Designing a minibinder against a clostridial single-stranded DNA-binding protein

The target is a single-stranded DNA-binding protein from Clostridia: MNKIVLLGRLIRDPELRSLEDSNKVFTKFIIAVDRNFKSQDGTRKADLIPVTIWGRKAEVVCQYMRKGSFISLSGRLRTGSYEDKDGSKKYIAEVVAEDFKFVGNRRNERDESSYEEDLNKEDLNKTASN

The starting binder is: QLSSEEAREYYKKKFKELKKTGDEKELAEFYNELMRYLESIEDAEEFAENYEYFIDYLFEALEIIYEKRRARAQ

Predicted starting complex, target first:
């Protein structure tokens, strides 16, 4: 089983991108996930995790998400590494997102954004099912 | 140190050329060089912008290296 669940914030605006010679669209962003403990210097640091989203879900994320937006997502971990001449390895990793949910509520008429989130989820599911 | 725009152009062009040859040593050097460039970026937003752009180049370089090693092992 390869499953990752993250809850965190974007550190910059996501950009919609496409592959050369194809209609496939995607977005890549780093999510900052706060650690649940403080470091020895008394600060709470964040894990910076690269995420890729493909297809219509990428379009939806780029439409609604901005720097500082809070997102819950799940997907799979993609890894790679190379062993250097001295035997040390340099690792890379990213999460390929499969599902996500916008997070962030305010108490007012716009908190019917739960309705909007449900509607967007429904539209996203229809879009992503192609 | 290259700016984000200069780095995108430089590494894109370099990787395009290295893919044509598929030379394992040159691709390994490219992977390590690009990793060092990314590690040198202190600003979090600048780091994110560059990492988001380059991570596919890193993965693709490793995939080519791995395929070369697998072919030799057979």
């Amino acid at each position: 089983m390869n499953k990752i669940v993250l809850l965190g914030r974007l550190i910059r605006d996501p950009e919609l991108r496409s592959l050369e010679d194809s209609n496939k669209v995607f977005t890549k962003f780093i999510i900052a996930v706060d650690r649940n403990f403080k470091s020895q210097d008394g600060t709470r640091k964040a894990d910076l995790i690269p995420v890729t989203i493909w297809g219509r879900k990428a379009e939806v994320v780029c439409q609604y998400m901005r720097k500082g937006s809070f997102i819950s997502l799940s997907g799979r971990l993609r890894t790679g590494s190379y062993e250097d001449k001295d035997g040390s390895k340099k690792y890379i990793a990213e999460v390929v997102a499969e599902d996500f949910k916008f997070v962030g509520n305010r108490r007012n008429e716009r908190d019917e954004s739960s309705y909007e989130e449900d509607l967007n989820k429904e539209d996203l599911n229809k879009t992503a099912s192609n | 140190q290259l700016s984000s725009e200069e780095a995108r152009e430089y590494y894109k062009k370099k990787f395009k050329e290295l893919k044509k040859t598929g030379d394992e040593k040159e691709l390994a050097e490219f992977y390590n060089e690009l990793m060092r460039y990314l590690e040198s970026i202190e600003d979090a937003e600048e780091f994110a912008e560059n990492y988001e752009y380059f991570i596919d180049y890193l993965f693709e370089a490793l995939e080519i290296i791995y395929e070369k090693r697998r072919a030799r092992a057979q």

All structures and effects on binding described here are computed predictions, not laboratory measurements.

Round 1 makes the edits p.Glu49Phe and p.Glu52Lys, and predicted binding is greatly weakened relative to the working design, at this point the starting binder. Both glutamates lie on the binder's third helix against target Arg12. Glu52 forms a salt bridge with it and hydrogen bonds with target Arg17 and Ile30. The variant has no reliable placement. Lysine facing arginine is a likely cause, though the edits are not separated.

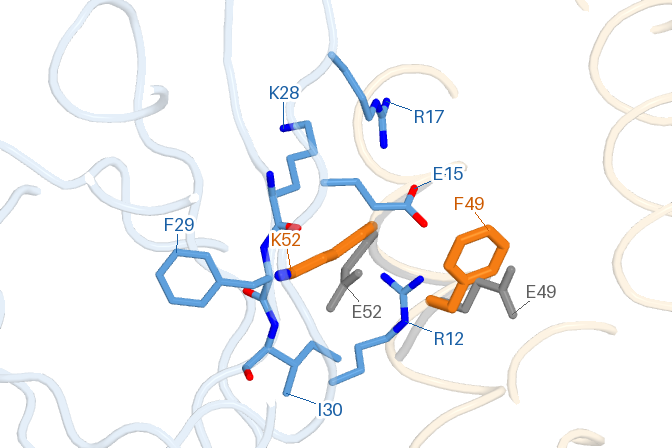
Edits p.Glu52Lys and p.Glu49Phe laid onto the earlier pose near target Arg12, Arg17 and Lys28, with old side chains gray, new ones orange and target residues blue. The close-ups each come from a single predicted structure, whose polar contacts are dashed; some don't hold up in repeat predictions, and the text doesn't count them.

In round 2, as long as p.Tyr51Met and p.Arg69Phe are included, the binder is expected to badly underperform the working design. Binder Tyr51 rests on target Ile30 and Pro50, while Arg69 only grazes target Tyr82. No dependable complex emerges. Flexible methionine may cover that nonpolar patch less well than a ring, but either edit could be responsible.

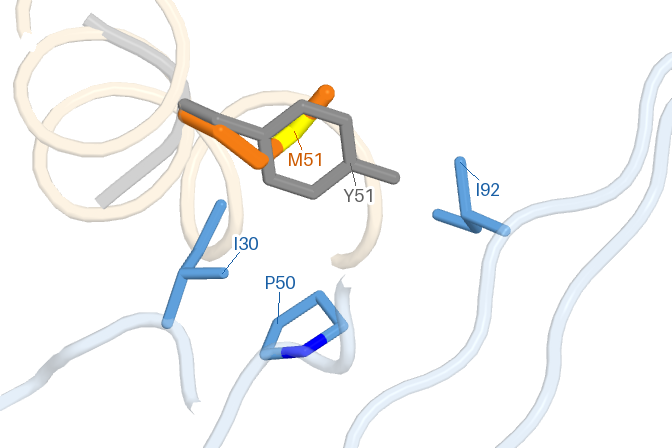
Edit p.Tyr51Met laid onto the earlier pose beside target Ile30, Pro50 and Ile92.

In round 3's p.Asp56Ala variant, predicted recognition of the target is poorer, and the binding position becomes uncertain. Binder Asp56 makes salt bridges with target Lys28 and Arg78, which alanine cannot. Those attractions apparently outweigh any repulsion from nearby target Glu94.

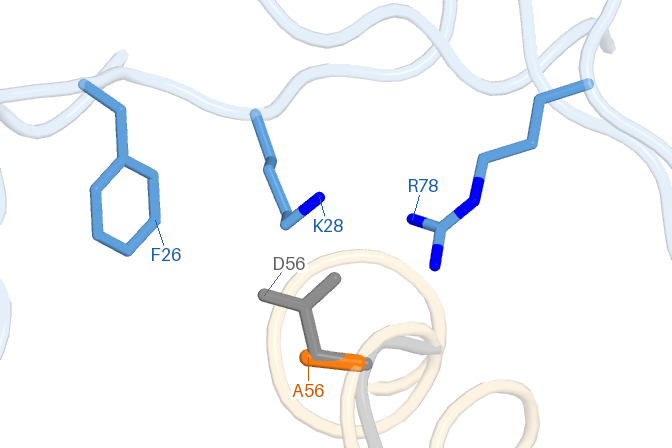
Edit p.Asp56Ala laid onto the earlier pose near target Lys28 and Arg78.

Were the binder to take on p.Phe59Val in round 4, the predicted result would be a large loss of binding. Binder Phe59 spans two target strands, touching Arg78 and Thr79 on one and Ile92, Ala93 and Glu94 on the other. Valine is probably too short to bridge them, and the variant finds no settled position.

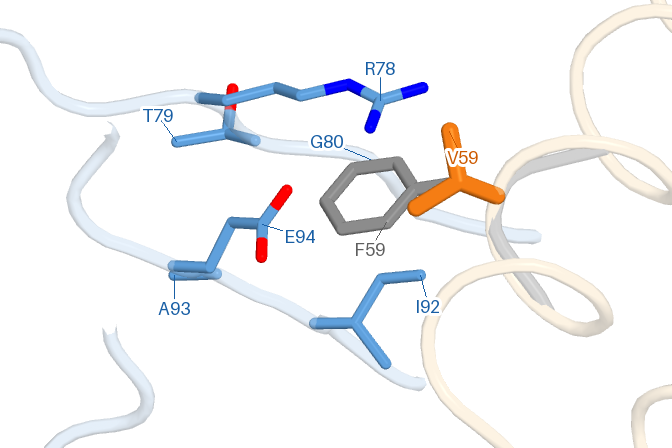
Edit p.Phe59Val laid onto the earlier pose over target Arg78, Thr79, Ile92 and Glu94.

In terms of predicted binding, round 5's p.Tyr51Arg with p.Leu58Phe is a long step backward from the working design. The pair puts a charge where the binder covers target Ile30 and Pro50, and a bulkier group where its leucine meets target Ile92. Either could explain why no convincing complex forms.

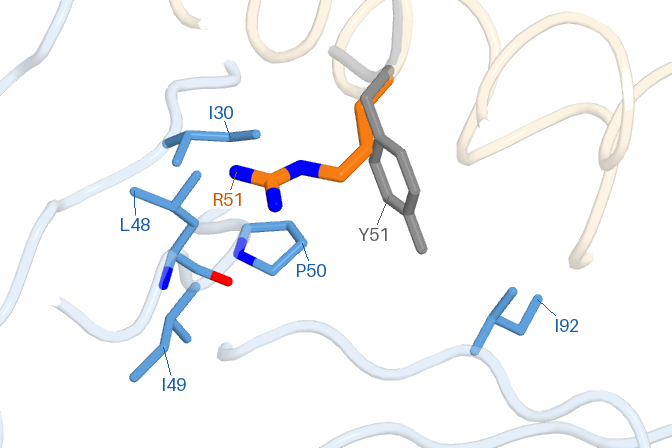
Edit p.Tyr51Arg laid onto the earlier pose near target Ile30, Leu48 and Pro50.

Round 6 combines p.Phe59Leu and p.Leu62Phe, and computed binding is sharply weakened. Binder Leu62 lies over target Gly80, Ser81, Tyr82 and Ile92, one helical turn from Phe59. The variant cannot be placed with confidence, suggesting that the large and medium side chains here are not interchangeable.

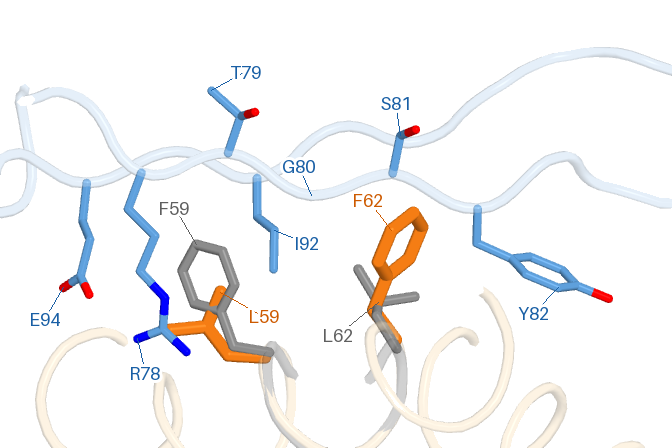
Edits p.Phe59Leu and p.Leu62Phe laid onto the earlier pose along target Arg78 to Tyr82 and Ile92.

With p.Met35Lys included in round 7, the binder is predicted to outbind the working design. Met35, on the binder's second helix, touches target Ile92, whereas lysine hydrogen bonds to the backbone of target Tyr91. A long side chain with a polar tip may suit this strand edge. Binder Phe47 also shifts from target Ile30 to Leu48, and binder Tyr31 leaves target Tyr82. The edit is carried forward.

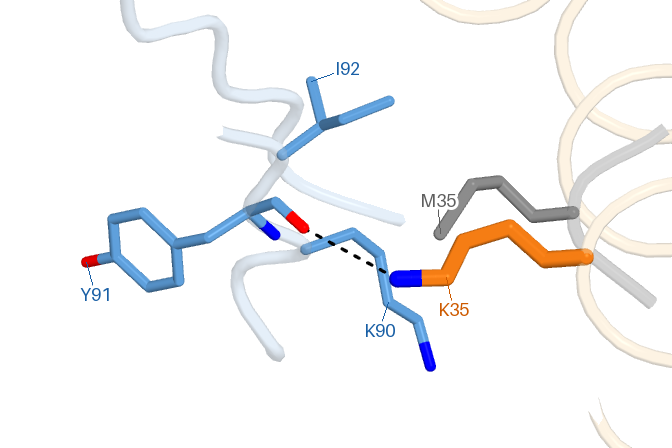
Edit p.Met35Lys beside target Lys90, Tyr91 and Ile92.

In round 8's p.Leu62Glu variant, modelled recognition is far poorer, with no trustworthy placement. Binder Leu62 covers target Gly80, Ser81 and Tyr82. Pressing a carboxylate onto this uncharged stretch would probably strip away its water without supplying a compensating partner.

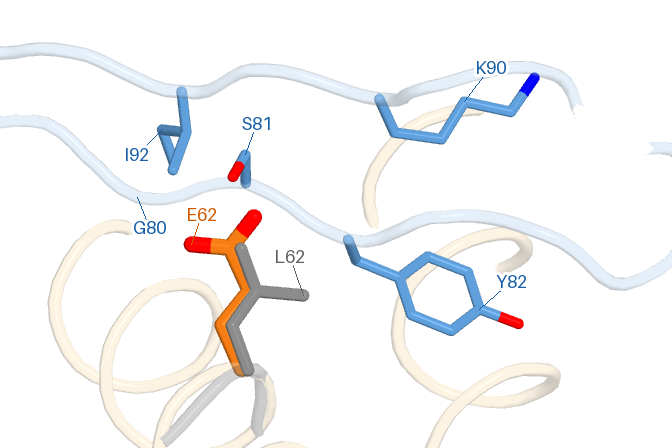
Edit p.Leu62Glu laid onto the earlier pose over target Gly80, Ser81 and Tyr82.

Were the binder to adopt p.Glu52Phe in round 9, a severe loss of binding would be expected. Binder Glu52 fits against target Arg12, Lys28, Phe29 and Ile30, and phenylalanine can replace neither its salt bridge to Arg12 nor its hydrogen bond to the Ile30 backbone. The complex becomes uncertain. Since this edit stands alone, it shows that the glutamate matters in its own right.

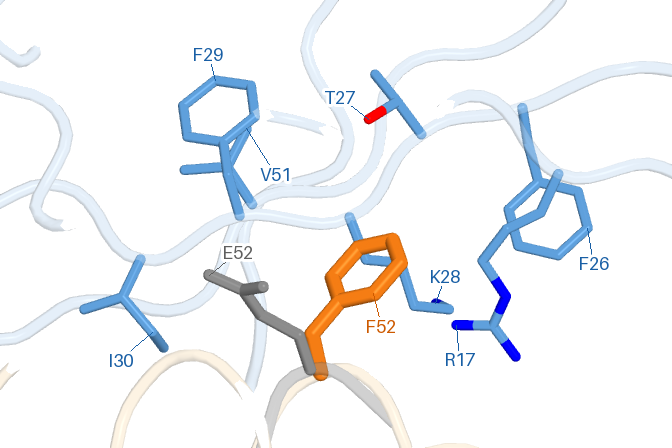
Edit p.Glu52Phe laid onto the earlier pose near target Arg17, Lys28, Phe29 and Ile30.

For predicted binding, p.Asn32Tyr in round 10 is a step backward. Asn32, on the binder's second helix, hydrogen bonds to target Asp84. Tyrosine bonds to the backbone of target Tyr82 and Asp84 and touches both, as well as Lys90. However, binder Glu52, Ile55 and Arg69 lose their packing against target Arg12, Ile92 and Tyr82, respectively. The larger residue may gain locally by unsettling the third helix.

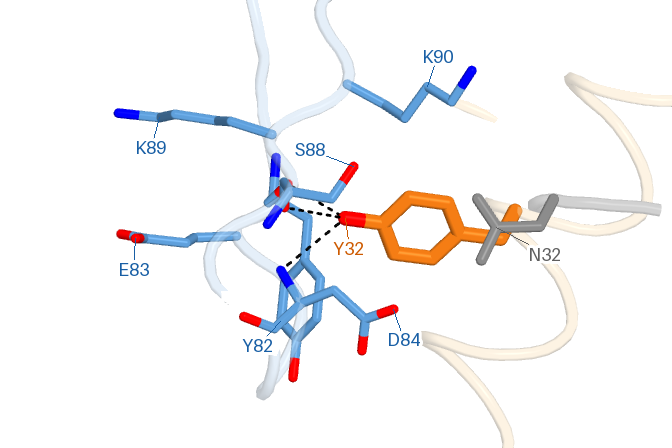
Edit p.Asn32Tyr near target Tyr82, Asp84 and Lys90.

Round 11 introduces p.Tyr66Glu, and predicted binding improves relative to the working design. Binder Tyr66 has no consistent target contact, and glutamate only brushes target Ser81. Elsewhere, the salt bridge from binder Asp56 to target Arg78, seen in the starting design, returns, while binder Lys35 loses its hydrogen bond. The gain may be indirect, since the new residue's own contact explains little. The edit joins the working design.

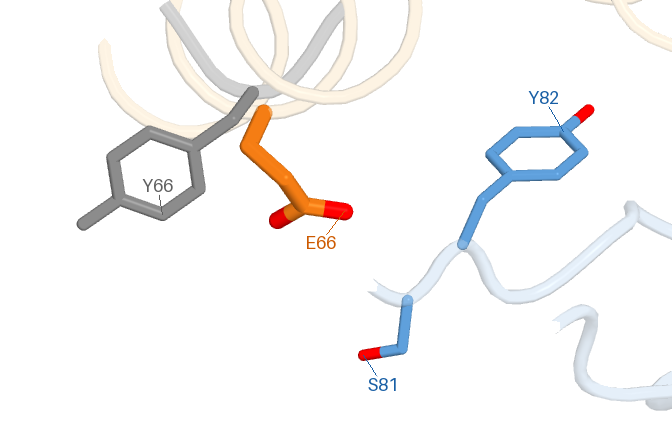
Edit p.Tyr66Glu next to target Ser81 and Tyr82.

As long as it carries round 12's p.Glu49Asp and p.Phe59Leu, the binder is expected to fall far short of the working design. Aspartate keeps the charge beside target Arg12 but has less reach, and leucine offers less surface to the strands bearing target Arg78 and Ile92. No reliable pose results. The lost ring is a plausible cause, echoing round 4, though it is not isolated here.

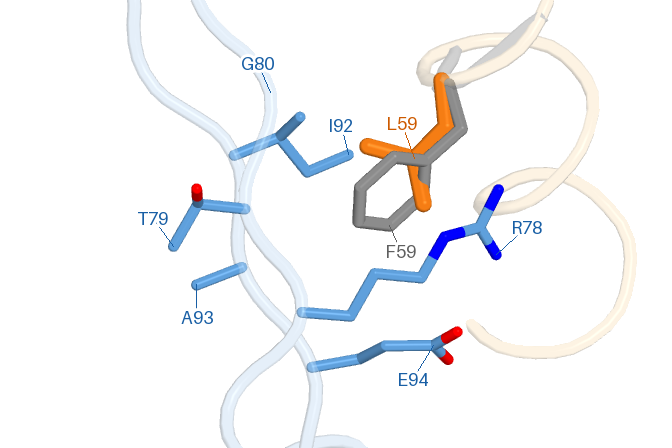
Edit p.Phe59Leu laid onto the earlier pose over target Arg78, Thr79, Ile92 and Glu94.

In round 13's variant with p.Ile55Met and p.Glu66Ile, predicted recognition is much poorer. Binder Met55 keeps isoleucine's contacts with target Pro50 and Ile92 but misses Lys28, and binder Ile66 still just skims target Ser81. The Asp56 salt bridge to target Arg78 disappears, as does Glu52's packing on target Ile30, although binder Lys35 regains its hydrogen bond. Loosening around the binder's acidic residues may be the cost, from either edit or both.

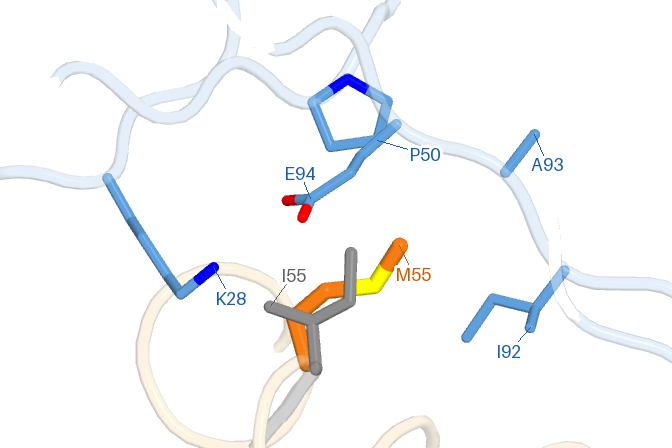
Edit p.Ile55Met among target Lys28, Pro50 and Ile92.

Were the binder to take on p.Phe47Tyr and p.Leu62Ile in round 14, the predicted result would be an improvement in binding. Both conservative changes keep their target partners: Leu48 for position 47, and Gly80, Ser81 and Tyr82 for position 62. Target Tyr82 regains binder Tyr31 and loses its packing with binder Arg69. These contacts do not clearly explain the gain or credit either edit. Both are kept.

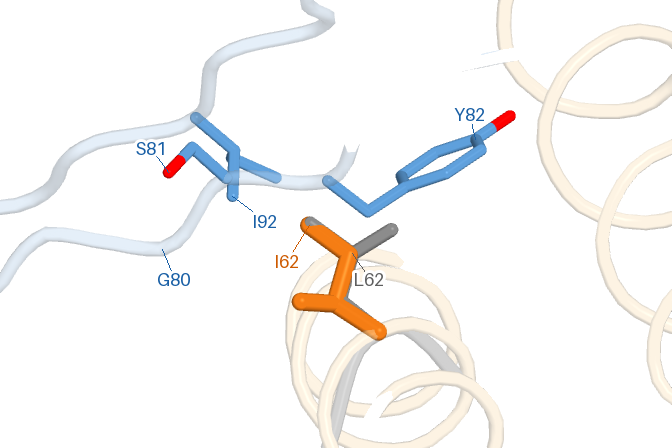
Edit p.Leu62Ile over target Gly80, Ser81 and Tyr82.

In terms of computed binding, round 15's p.Glu45Pro is a major step backward, leaving the binder's position unresolved. Glu45, near the start of the third helix, touches target Arg12 and forms a salt bridge with target Lys67. Proline removes that charge pairing and may also distort the local backbone.

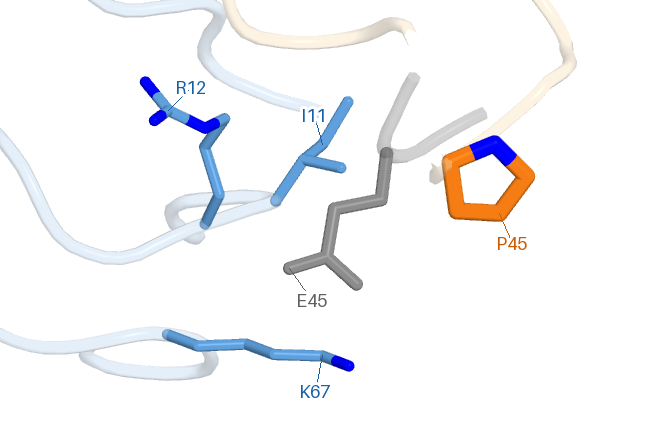
Edit p.Glu45Pro laid onto the earlier pose near target Ile11, Arg12 and Lys67.

Round 16 pairs p.Glu49Leu with p.Ile62Phe, and predicted binding is weakened. Binder Leu49 still touches target Arg12, now without a complementary charge. Binder Phe62 keeps isoleucine's partners and adds target Lys90, Tyr91 and Ile92, and binder Tyr53 gains a hydrogen bond to target Glu15. But binder Tyr31 and Asn32 lose their hydrogen bonds to target Tyr91 and Asp84. The ring may crowd out the second helix, though the leucine could also contribute.

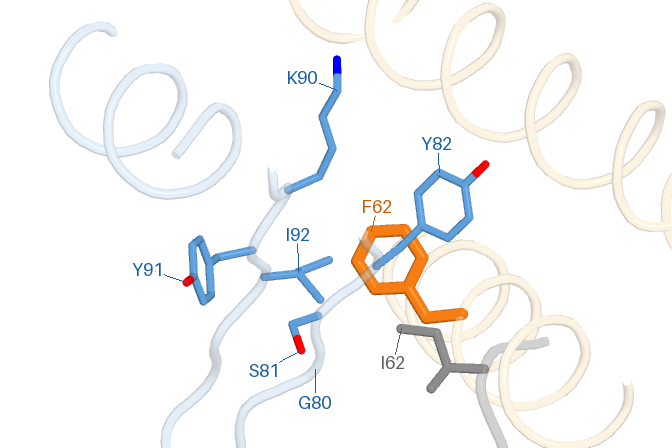
Edit p.Ile62Phe between target Gly80 to Tyr82 and Lys90 to Ile92.

With p.Leu58Tyr included in round 17, the binder is predicted to trail the working design by a wide margin, and no credible complex appears. Binder Leu58 makes a nonpolar contact with target Ile92. Together with the phenylalanine of round 5, this suggests there is little room for an aromatic ring.

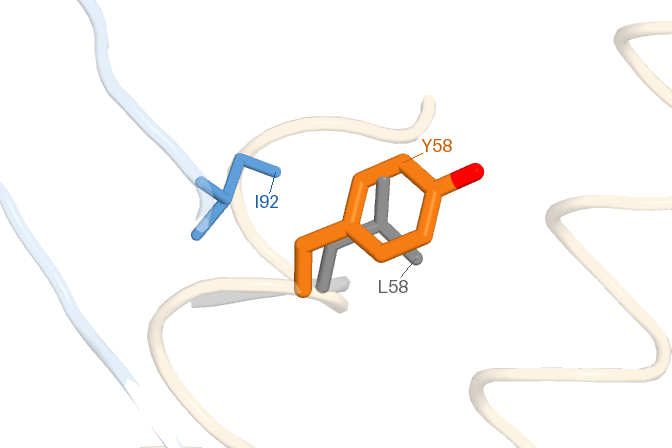
Edit p.Leu58Tyr laid onto the earlier pose beside target Ile92.

In round 18's variant with p.Ala44Lys and p.Phe59Met, modelled recognition is poorer. Binder position 44 only grazes target Ile11 either way. Binder Met59 retains target Arg78, Thr79 and Ile92 but gives up Ala93 and Glu94, the latter now touched by binder Ile55. Reduced coverage fits the other replacements of Phe59, although an effect of the lysine cannot be excluded.

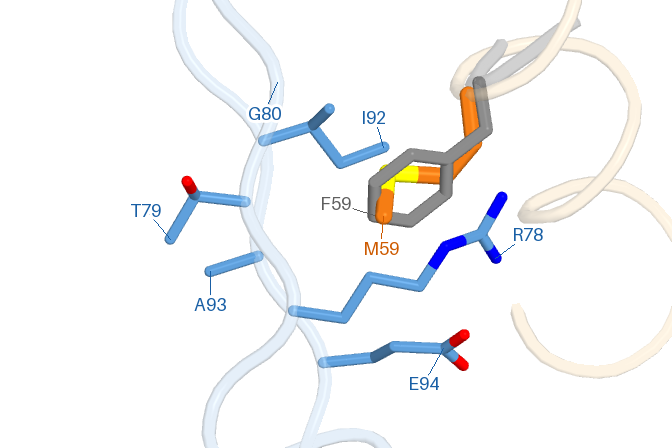
Edit p.Phe59Met over target Arg78, Thr79, Ile92 and Glu94.

Were the binder to accept p.Arg69Asp in round 19, the computed result would be a large loss of binding. Arg69, late in the third helix, hydrogen bonds to the backbone of target Glu83, whereas aspartate makes no lasting contact. It is short, cannot donate that bond and may be repelled by the glutamate. New packing of binder Asp56 on target Lys28 and binder Ile62 on target Ile92 evidently does not compensate.

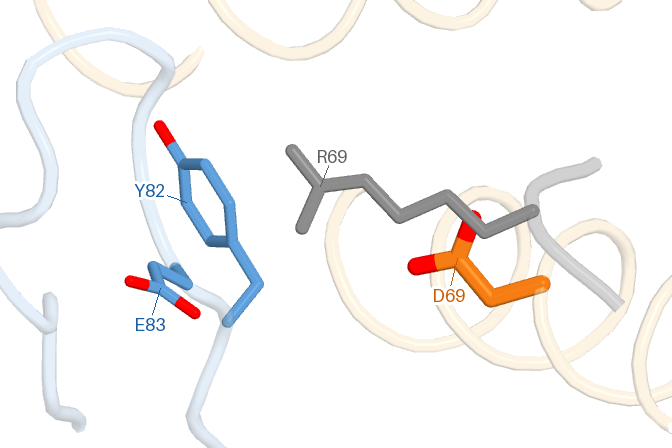
Edit p.Arg69Asp near target Tyr82 and Glu83.

The best design overall is the working design from round 14, carrying p.Met35Lys, p.Phe47Tyr, p.Leu62Ile and p.Tyr66Glu. It has a confidently modelled interface and is predicted to bind far better than the starting binder.

Its sequence is: QLSSEEAREYYKKKFKELKKTGDEKELAEFYNELKRYLESIEDAEEYAENYEYFIDYLFEAIEIIEEKRRARAQ

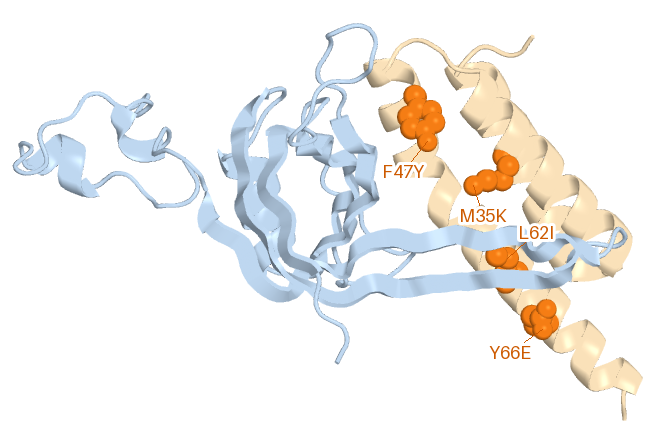
The final complex, with the target pale blue, the binder pale orange and side chains that differ from the start as orange spheres.

The predictions favor a binder whose third helix lays a nonpolar stripe across the target's strands, with acids facing the basic residues alongside. Binder Glu52 pairs with target Arg12, Asp56 with Lys28 and Arg78, and Glu45 with Lys67. In the stripe, they favor a broad phenylalanine at binder position 59, leucine at 58 against target Ile92, and a medium, branched nonpolar residue at 62 over target Gly80 to Tyr82. Binder Glu49, Tyr51 and Ile55 also look worth keeping, though each is only changed alongside another edit.

Around the edges, the predictions favor binder Tyr31, Asn32 and Arg69 as hydrogen bond partners for target Tyr91, Asp84 and Glu83. They also prefer Lys35 and Glu66, although neither holds a steady contact in the final complex, and accept Tyr47 together with Ile62. They disfavor removing the salt-bridging acids, shrinking Phe59, placing an acid at 62 or 69, and adding rings at 32, 58 or possibly 62, even when a larger side chain touches more of the target.